Reading a nanobody interface on a Desulfosarcina adhesin

How does a small protein hold a surface that mixes greasy side chains, exposed strand backbone and scattered charges? Nonpolar groups gain from being covered, while polar groups give up water on burial and need a partner in return. That is the problem at this site on an adhesin from Desulfosarcina, and our binder is a nanobody of 120 residues. All the structures and binding effects here come from computation, and none has been measured.

The target sequence, possibly a single domain of the adhesin: MLTVTGSAAQAVAEYFKTMEVKPVRIFLSQGCGGRQLAMALDEAKPSDAVVETGGFQFIMDRTLLDQAQSVQIDYADMGFRISSSLELAGGCRGCDTTGCCCS

The starting nanobody: QVQLVESGGGLVQAGGSLRLSCAASGSTIRNYHLGWYRQAPGKQREVVATSFRSGTPLYADSVKGRFTISRDNDKNTVDLQMNNLKPEDTADYYCRAWRRDEYGELYDYWGQGTQVTVSS

Folding the sequences together gives this model.
Amino acid sequence: MLTVTGSAAQAVAEYFKTMEVKPVRIFLSQGCGGRQLAMALDEAKPSDAVVETGGFQFIMDRTLLDQAQSVQIDYADMGFRISSSLELAGGCRGCDTTGCCCS
Amino acid sequence: QVQLVESGGGLVQAGGSLRLSCAASGSTIRNYHLGWYRQAPGKQREVVATSFRSGTPLYADSVKGRFTISRDNDKNTVDLQMNNLKPEDTADYYCRAWRRDEYGELYDYWGQGTQVTVSS
């Protein structure tokens, strides 16, 4: 199931203060260290699971969510954190706190 | 005070790739949210990608799966890898760094921009 913490919803509210509100999609992205979950602004599709919290929609492809089993979006340390049961290959060590080193 | 200088813009054919780089000076970007924005002629400036101070980036729907934002706190840079470019990606691209202090005061810095032109 897809869950969004209160702190994540509040951080999304702050982000959208200066722009048009759109659903936030969680998708599987190709990073330099392998596949990882990422966020994008997108429109909901019939194939999506939709979670509404704090007046904002969070969407994820149902098939991907089933594979991940559980996905949580949190906001901590001035950034969004996505956790899941999905085992993803790769990942960088020794990079800063925002992701892989690809330089 | 943070100064931001973009580089890497240019002319590229549709389907091509380009990597933009933003070099920061005057202070470390470690505690800043970072972003790439773009503005096409006659349009409003729009967000392209955001690298929050930590955690997962956020992308605009028009670039998801094609563009990748990455930050390097040690090099004091933030880059935008742009793949599968389309003519509608033609715009001036701007780097941004911002944060709020403990009193809620916004510190907000912008680069001068770098032009990207995608020909069909």

Residues are numbered sequentially along each chain, without an antibody numbering scheme. In the starting model, the binder's CDR2 makes most of the contacts, lying against the target's helical Tyr15, strand residues Ala38 to Leu41, and the stretch from Asp77 to Ile82. Each mutant is built on the running best and compared with it, beginning with this design.

Does T50N, in CDR2, leave binding unchanged? Prediction: no, binding goes up. The binder's Thr50 hydrogen-bonds to the target's Tyr15 and packs against it, and Asn50 does the same. An amide suits a tyrosine, which offers a polar hydroxyl as well as a ring, but the contacts alone do not explain the gain. This mutant becomes the running best.

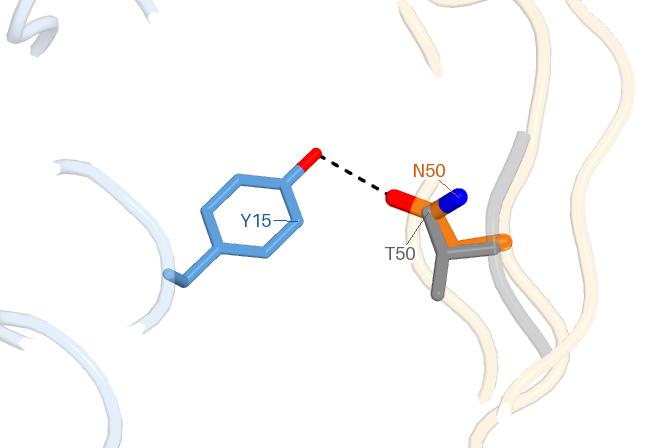
T50N beside the target's Tyr15, with the old side chain gray, the new one orange and target residues blue. Throughout, dashed lines are the polar contacts of just the one model drawn; the discussion ignores those that don't recur across predictions.

Might the F52Q+T56F mutant be expected to bind more poorly? Prediction: yes, far more poorly. The binder's Phe52 had packed against the target's Tyr15 and Phe80, while its Thr56 touched Ala38 and Ile82 and hydrogen-bonded to the Phe80 backbone. The mutant has no dependable placement on the target. Losing a ring at one position and adding bulk at the other could each do harm, so we keep neither.

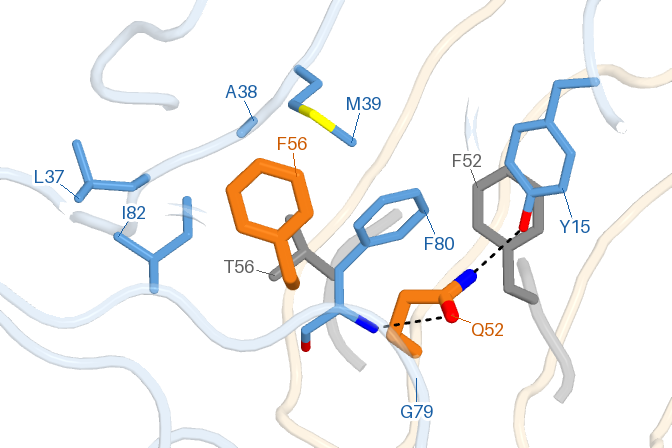
F52Q+T56F with the target's Tyr15, Ala38, Phe80 and Ile82.

How does R53K+Y59H alter the interaction? Prediction: it is greatly diminished. The binder's Arg53 had formed a salt bridge with the target's Asp77 and packed on Met78. Its Tyr59 had rested on Phe27 and paired through its backbone with Met39 and Leu41. Lysine keeps the charge and histidine keeps a ring, yet no trustworthy complex emerges. We cannot tell which substitution is responsible, and both are dropped.

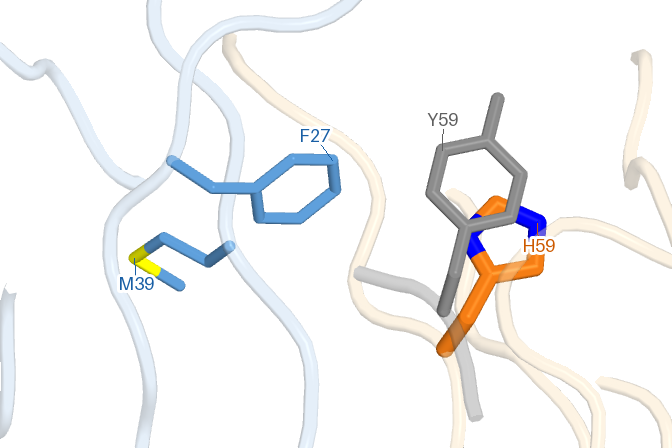
The Y59H substitution with the target's Phe27 and Met39.

Does L58Y+Y59R weaken the interaction? Prediction: yes, severely. The binder's Leu58 had nestled among the target's Tyr15, Met39 and Leu41, and the model now cannot settle on a binding mode. Tyrosine may crowd that nonpolar spot, while arginine replaces the ring that lay on Phe27 with a flexible, charged chain. Either could matter, and the running best stands.

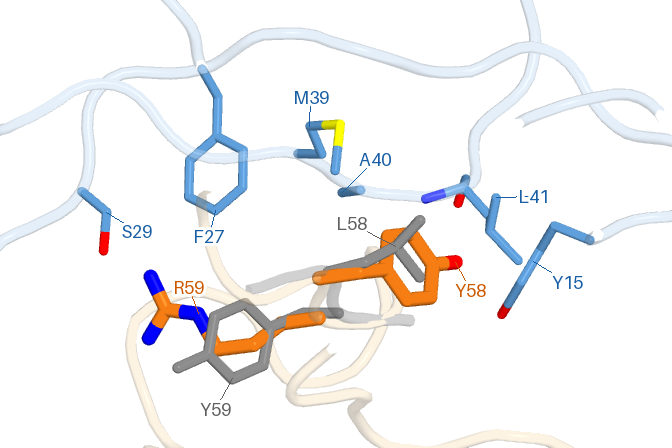
L58Y+Y59R laid onto the earlier design's pose, near the target's Tyr15, Phe27, Met39 and Leu41.

Does R53F+G55V leave binding unchanged? Prediction: no, binding goes down sharply. Phenylalanine cannot reproduce the salt bridge from the binder's Arg53 to the target's Asp77, and valine adds a branched side chain where Gly55 only grazed the target's Phe80. With the mutant's position on the target uncertain, we cannot separate these effects. It is set aside.

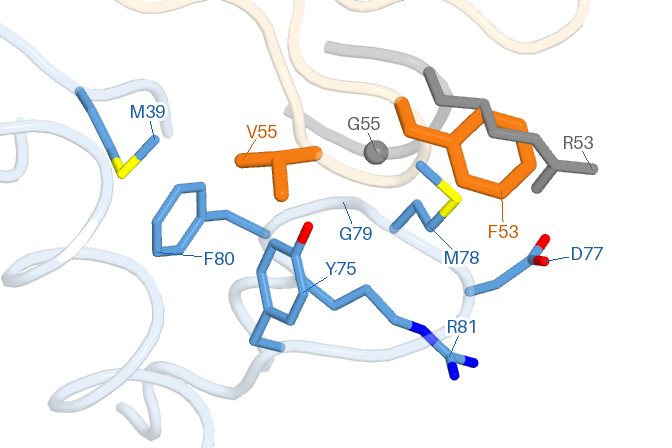
R53F+G55V laid onto the earlier design's pose, near the target's Asp77, Met78 and Phe80.

Might F52V be expected to bind more poorly? Prediction: yes, much more poorly. Here the binder's Phe52 changes alone, and that suffices to leave no credible docked arrangement. Valine is nonpolar too, but probably lacks the reach and flat face needed to meet both Tyr15 and Phe80 of the target. Phenylalanine stays.

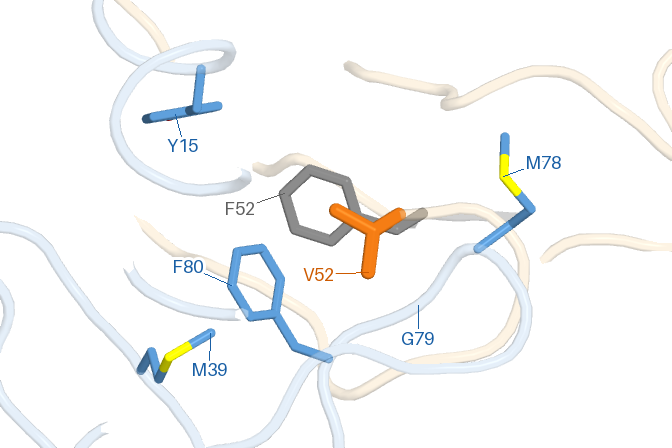
F52V with the target's Tyr15 and Phe80.

How does T56G alter the interaction? Prediction: it is strongly diminished. The binder's Thr56 had packed on the target's Ala38 and Ile82 and made side-chain and backbone hydrogen bonds to Phe80. Gly56 merely brushes Phe80. Removing the side chain presumably leaves a gap and loosens the backbone, so threonine is retained.

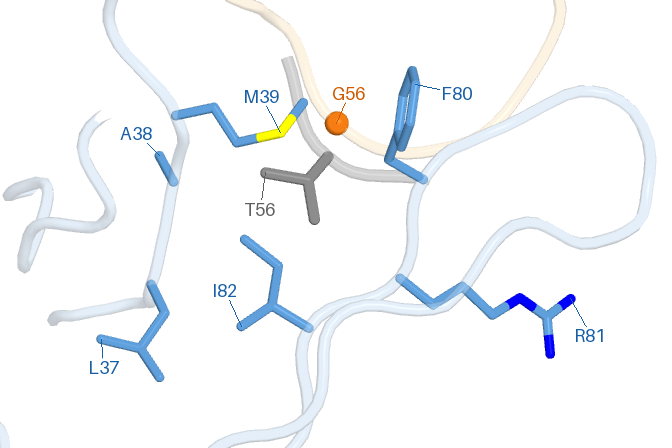
T56G with the target's Ala38, Phe80 and Ile82.

Does T28S+R53A weaken the interaction? Prediction: no, it tightens. The binder's position 28, in CDR1, has no lasting target contact as either residue. Ala53 gives up arginine's salt bridge and hydrogen bond to the target's Asp77, but keeps the packing and backbone bond with Met78. The salt bridge is evidently dispensable here, perhaps because exposed charges are already well served by water, and its loss alone is unlikely to explain the R53F+G55V result. The contacts do not account for the gain, and neither substitution can take sole credit. Both enter the running best.

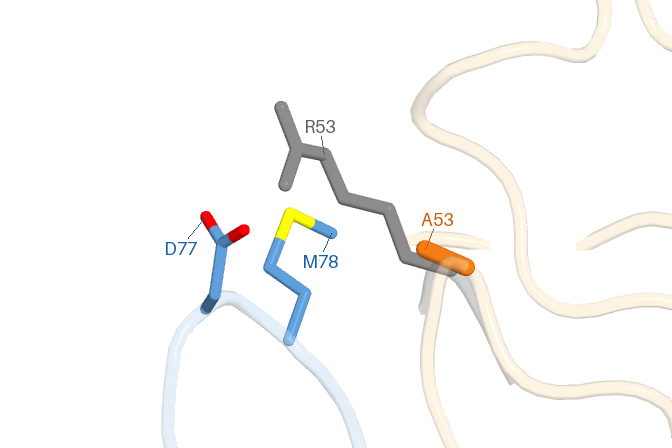
The R53A substitution with the target's Asp77 and Met78.

Does T56V leave binding unchanged? Prediction: no, binding goes up. In the running best, the binder's Thr56 packs on the target's Ala38 and hydrogen-bonds to Phe80. Valine has nearly the same shape, with a methyl in place of the hydroxyl. It loses the side-chain hydrogen bond, keeps the backbone one, and packs on Ala38, Met39, Phe80 and Ile82, while the binder's Pro57 gains contact with Ala38. This recess appears to reward a compact nonpolar filling more than a polar bond. Val56 is carried forward.

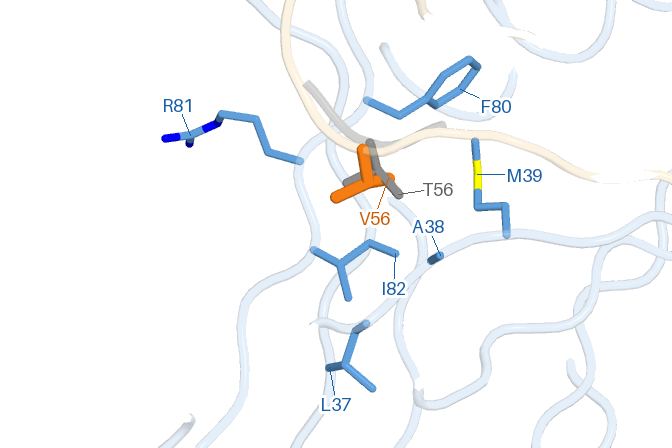
T56V among the target's Ala38, Met39, Phe80 and Ile82.

Might G55S be expected to bind more poorly? Prediction: yes, by a wide margin. The binder's Gly55 makes only glancing contact with the target's Gly79 and Phe80, yet serine leaves the complex without a reliable geometry. There may be no room for a side chain, or the loop may need backbone angles that favor glycine. Either reading also fits the earlier mutant containing G55V. Glycine remains.

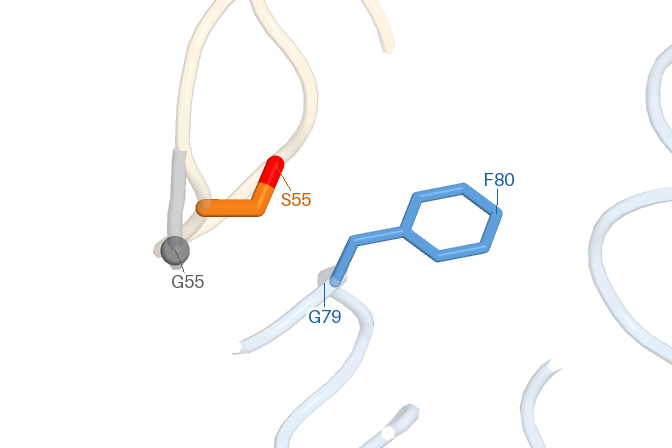
G55S next to the target's Gly79 and Phe80.

How does F52T+G55A alter the interaction? Prediction: it is greatly diminished. Threonine removes the binder's ring from the target's Tyr15 and Phe80, and alanine adds a methyl where glycine lay near Gly79. No convincing fit is found. Both positions have already proved sensitive on their own, so we cannot apportion the loss, and we discard the pair.

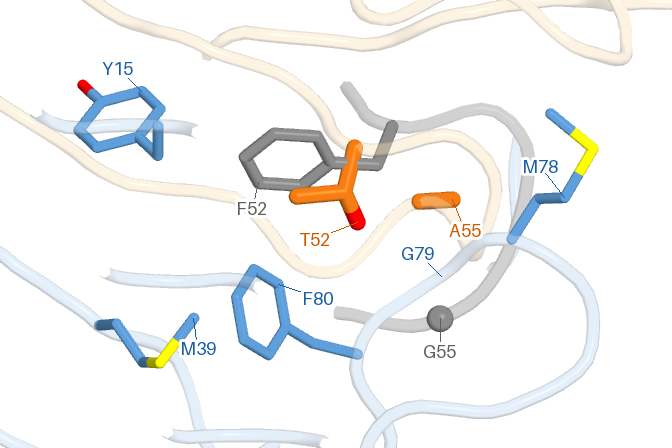
F52T+G55A with the target's Tyr15, Gly79 and Phe80.

Does L58E weaken the interaction? Prediction: yes, drastically. Glutamate puts a carboxylate where the binder's Leu58 met the target's Tyr15, Met39 and Leu41, and the nanobody no longer has a well-defined seat. The likely cost is stripping water from a charge with no opposite charge among those neighbors. Leucine is kept.

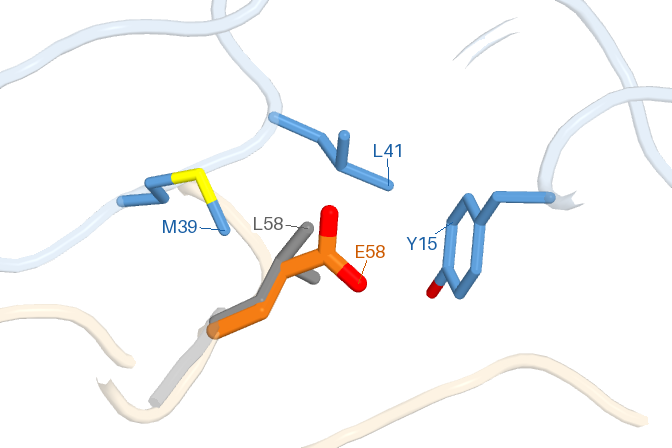
L58E laid onto the earlier design's pose, among the target's Tyr15, Met39 and Leu41.

Does N50Y leave binding unchanged? Prediction: no, binding falls steeply. The binder's Asn50 had hydrogen-bonded to and packed on the target's Tyr15, whereas Tyr50 holds no consistent contact and the nanobody shifts. Its Ser54 trades bonds to the target's Asp77 and Gly79 backbones for one to Phe80 and packing on Met78. Its Val56 leaves Ala38, and its Pro57 meets Gln36. The ring seems too large for this position, and asparagine stays.

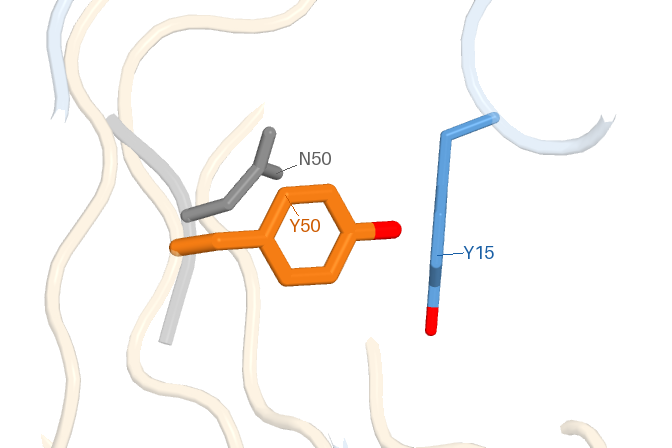
N50Y with the target's Tyr15.

Might L58M be expected to bind more poorly? Prediction: yes, far more poorly. The binder's Met58 still touches the target's Tyr15 and Met39 but misses Leu41. Its Ser54 changes partners as in N50Y, its Val56 again loses Ala38, and its Gly55 backbone bonds to the target's Gln36. Since methionine is also nonpolar, we infer that leucine's branched shape matters as well. The running best is unchanged.

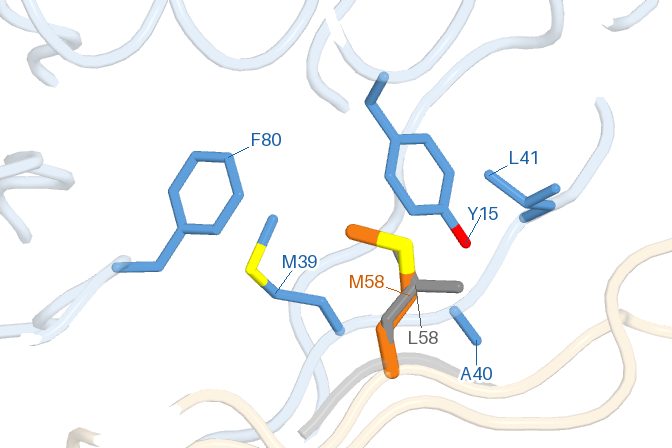
L58M with the target's Tyr15, Met39 and Leu41.

How does S54A alter the interaction? Prediction: it leaves it about the same. The binder's Ser54 hydrogen-bonds to the backbones of the target's Asp77 and Gly79. Alanine loses these bonds but preserves the backbone pairing with Met78. The hydroxyl may gain little from the target that water would not supply. With no clear advantage to alanine, serine stays.

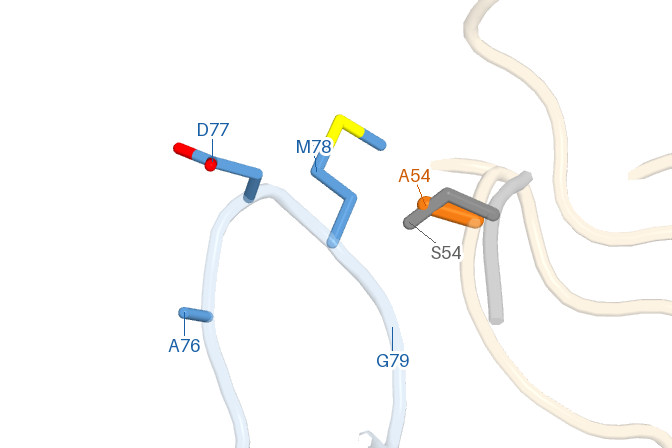
S54A beside the target's Asp77, Met78 and Gly79.

Does F52K weaken the interaction? Prediction: yes, greatly. Lysine offers length, but replaces the binder's flat ring with a flexible, charged chain beside the target's Tyr15 and Phe80, and no bound arrangement is well supported. Together with the glutamine, valine and threonine mutants, this suggests a need for a broad nonpolar face. Phe52 is retained.

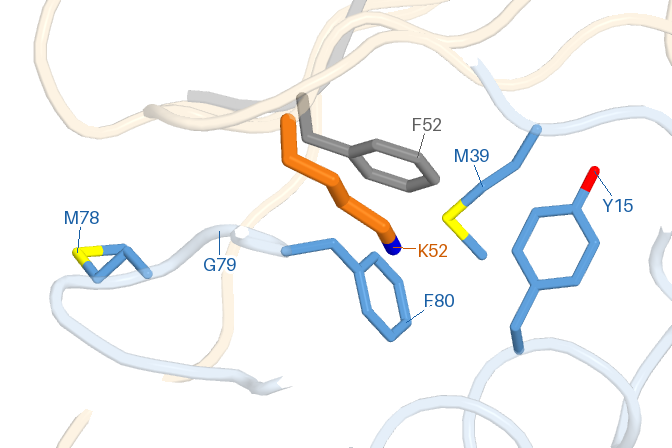
F52K with the target's Tyr15 and Phe80.

Does N50Q+Y59M leave binding unchanged? Prediction: no, binding drops a long way. The binder's Gln50 still packs on the target's Tyr15 but loses the hydrogen bond. Its Met59 keeps the backbone pairing with Met39 and Leu41 but loses the packing on Phe27. The binder's Val56 and Pro57 both part from Ala38, and relief of a like-charge approach between its Lys64 and the target's Arg25 does not compensate. Either substitution could be responsible, and neither is adopted.

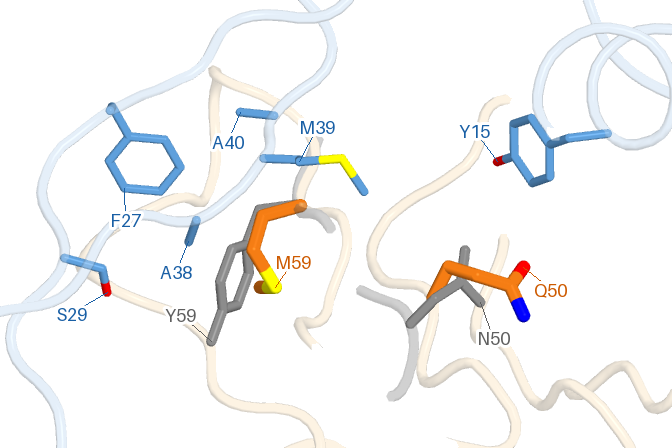
N50Q+Y59M with the target's Tyr15, Phe27, Ala38 and Met39.

The best design overall therefore carries T28S+T50N+R53A+T56V. It is predicted to bind far better than the start, and its interface is modelled with confidence.

Its sequence: QVQLVESGGGLVQAGGSLRLSCAASGSSIRNYHLGWYRQAPGKQREVVANSFASGVPLYADSVKGRFTISRDNDKNTVDLQMNNLKPEDTADYYCRAWRRDEYGELYDYWGQGTQVTVSS

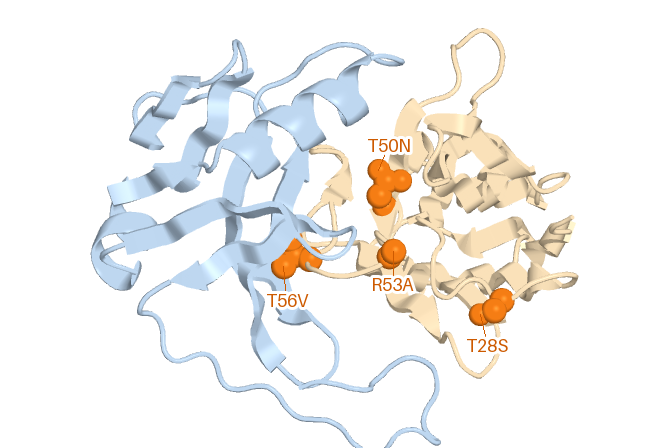
The whole final complex, with the target pale blue, the binder pale orange and side chains that differ from the start as orange spheres.

So what does this target want from a binder? The predictions favor a CDR2 that pairs its backbone with the target's Met39, Leu41, Met78 and Phe80 and brings closely fitted side chains to the nonpolar surface. On the binder, that means an aromatic Phe52 against Tyr15 and Phe80, a compact Val56 among Ala38, Met39, Phe80 and Ile82, and a branched Leu58 reaching Tyr15, Met39 and Leu41. Position 50 does best with a short polar side chain bonding to Tyr15, and position 55 with glycine. Tyr59 on the target's Phe27 looks worth keeping, although it was never changed alone.

Alanine serves at the binder's positions 53 and 54, where side-chain bonds to the target appear optional. Its His33 on the target's Met78 and its Arg100 salt bridge to Glu14 persist but are untested. The predictions argue against charge at 52 or 58, a large ring at 50, a side chain at 55, an empty space at 56, and the assumption that one nonpolar residue can stand in for another.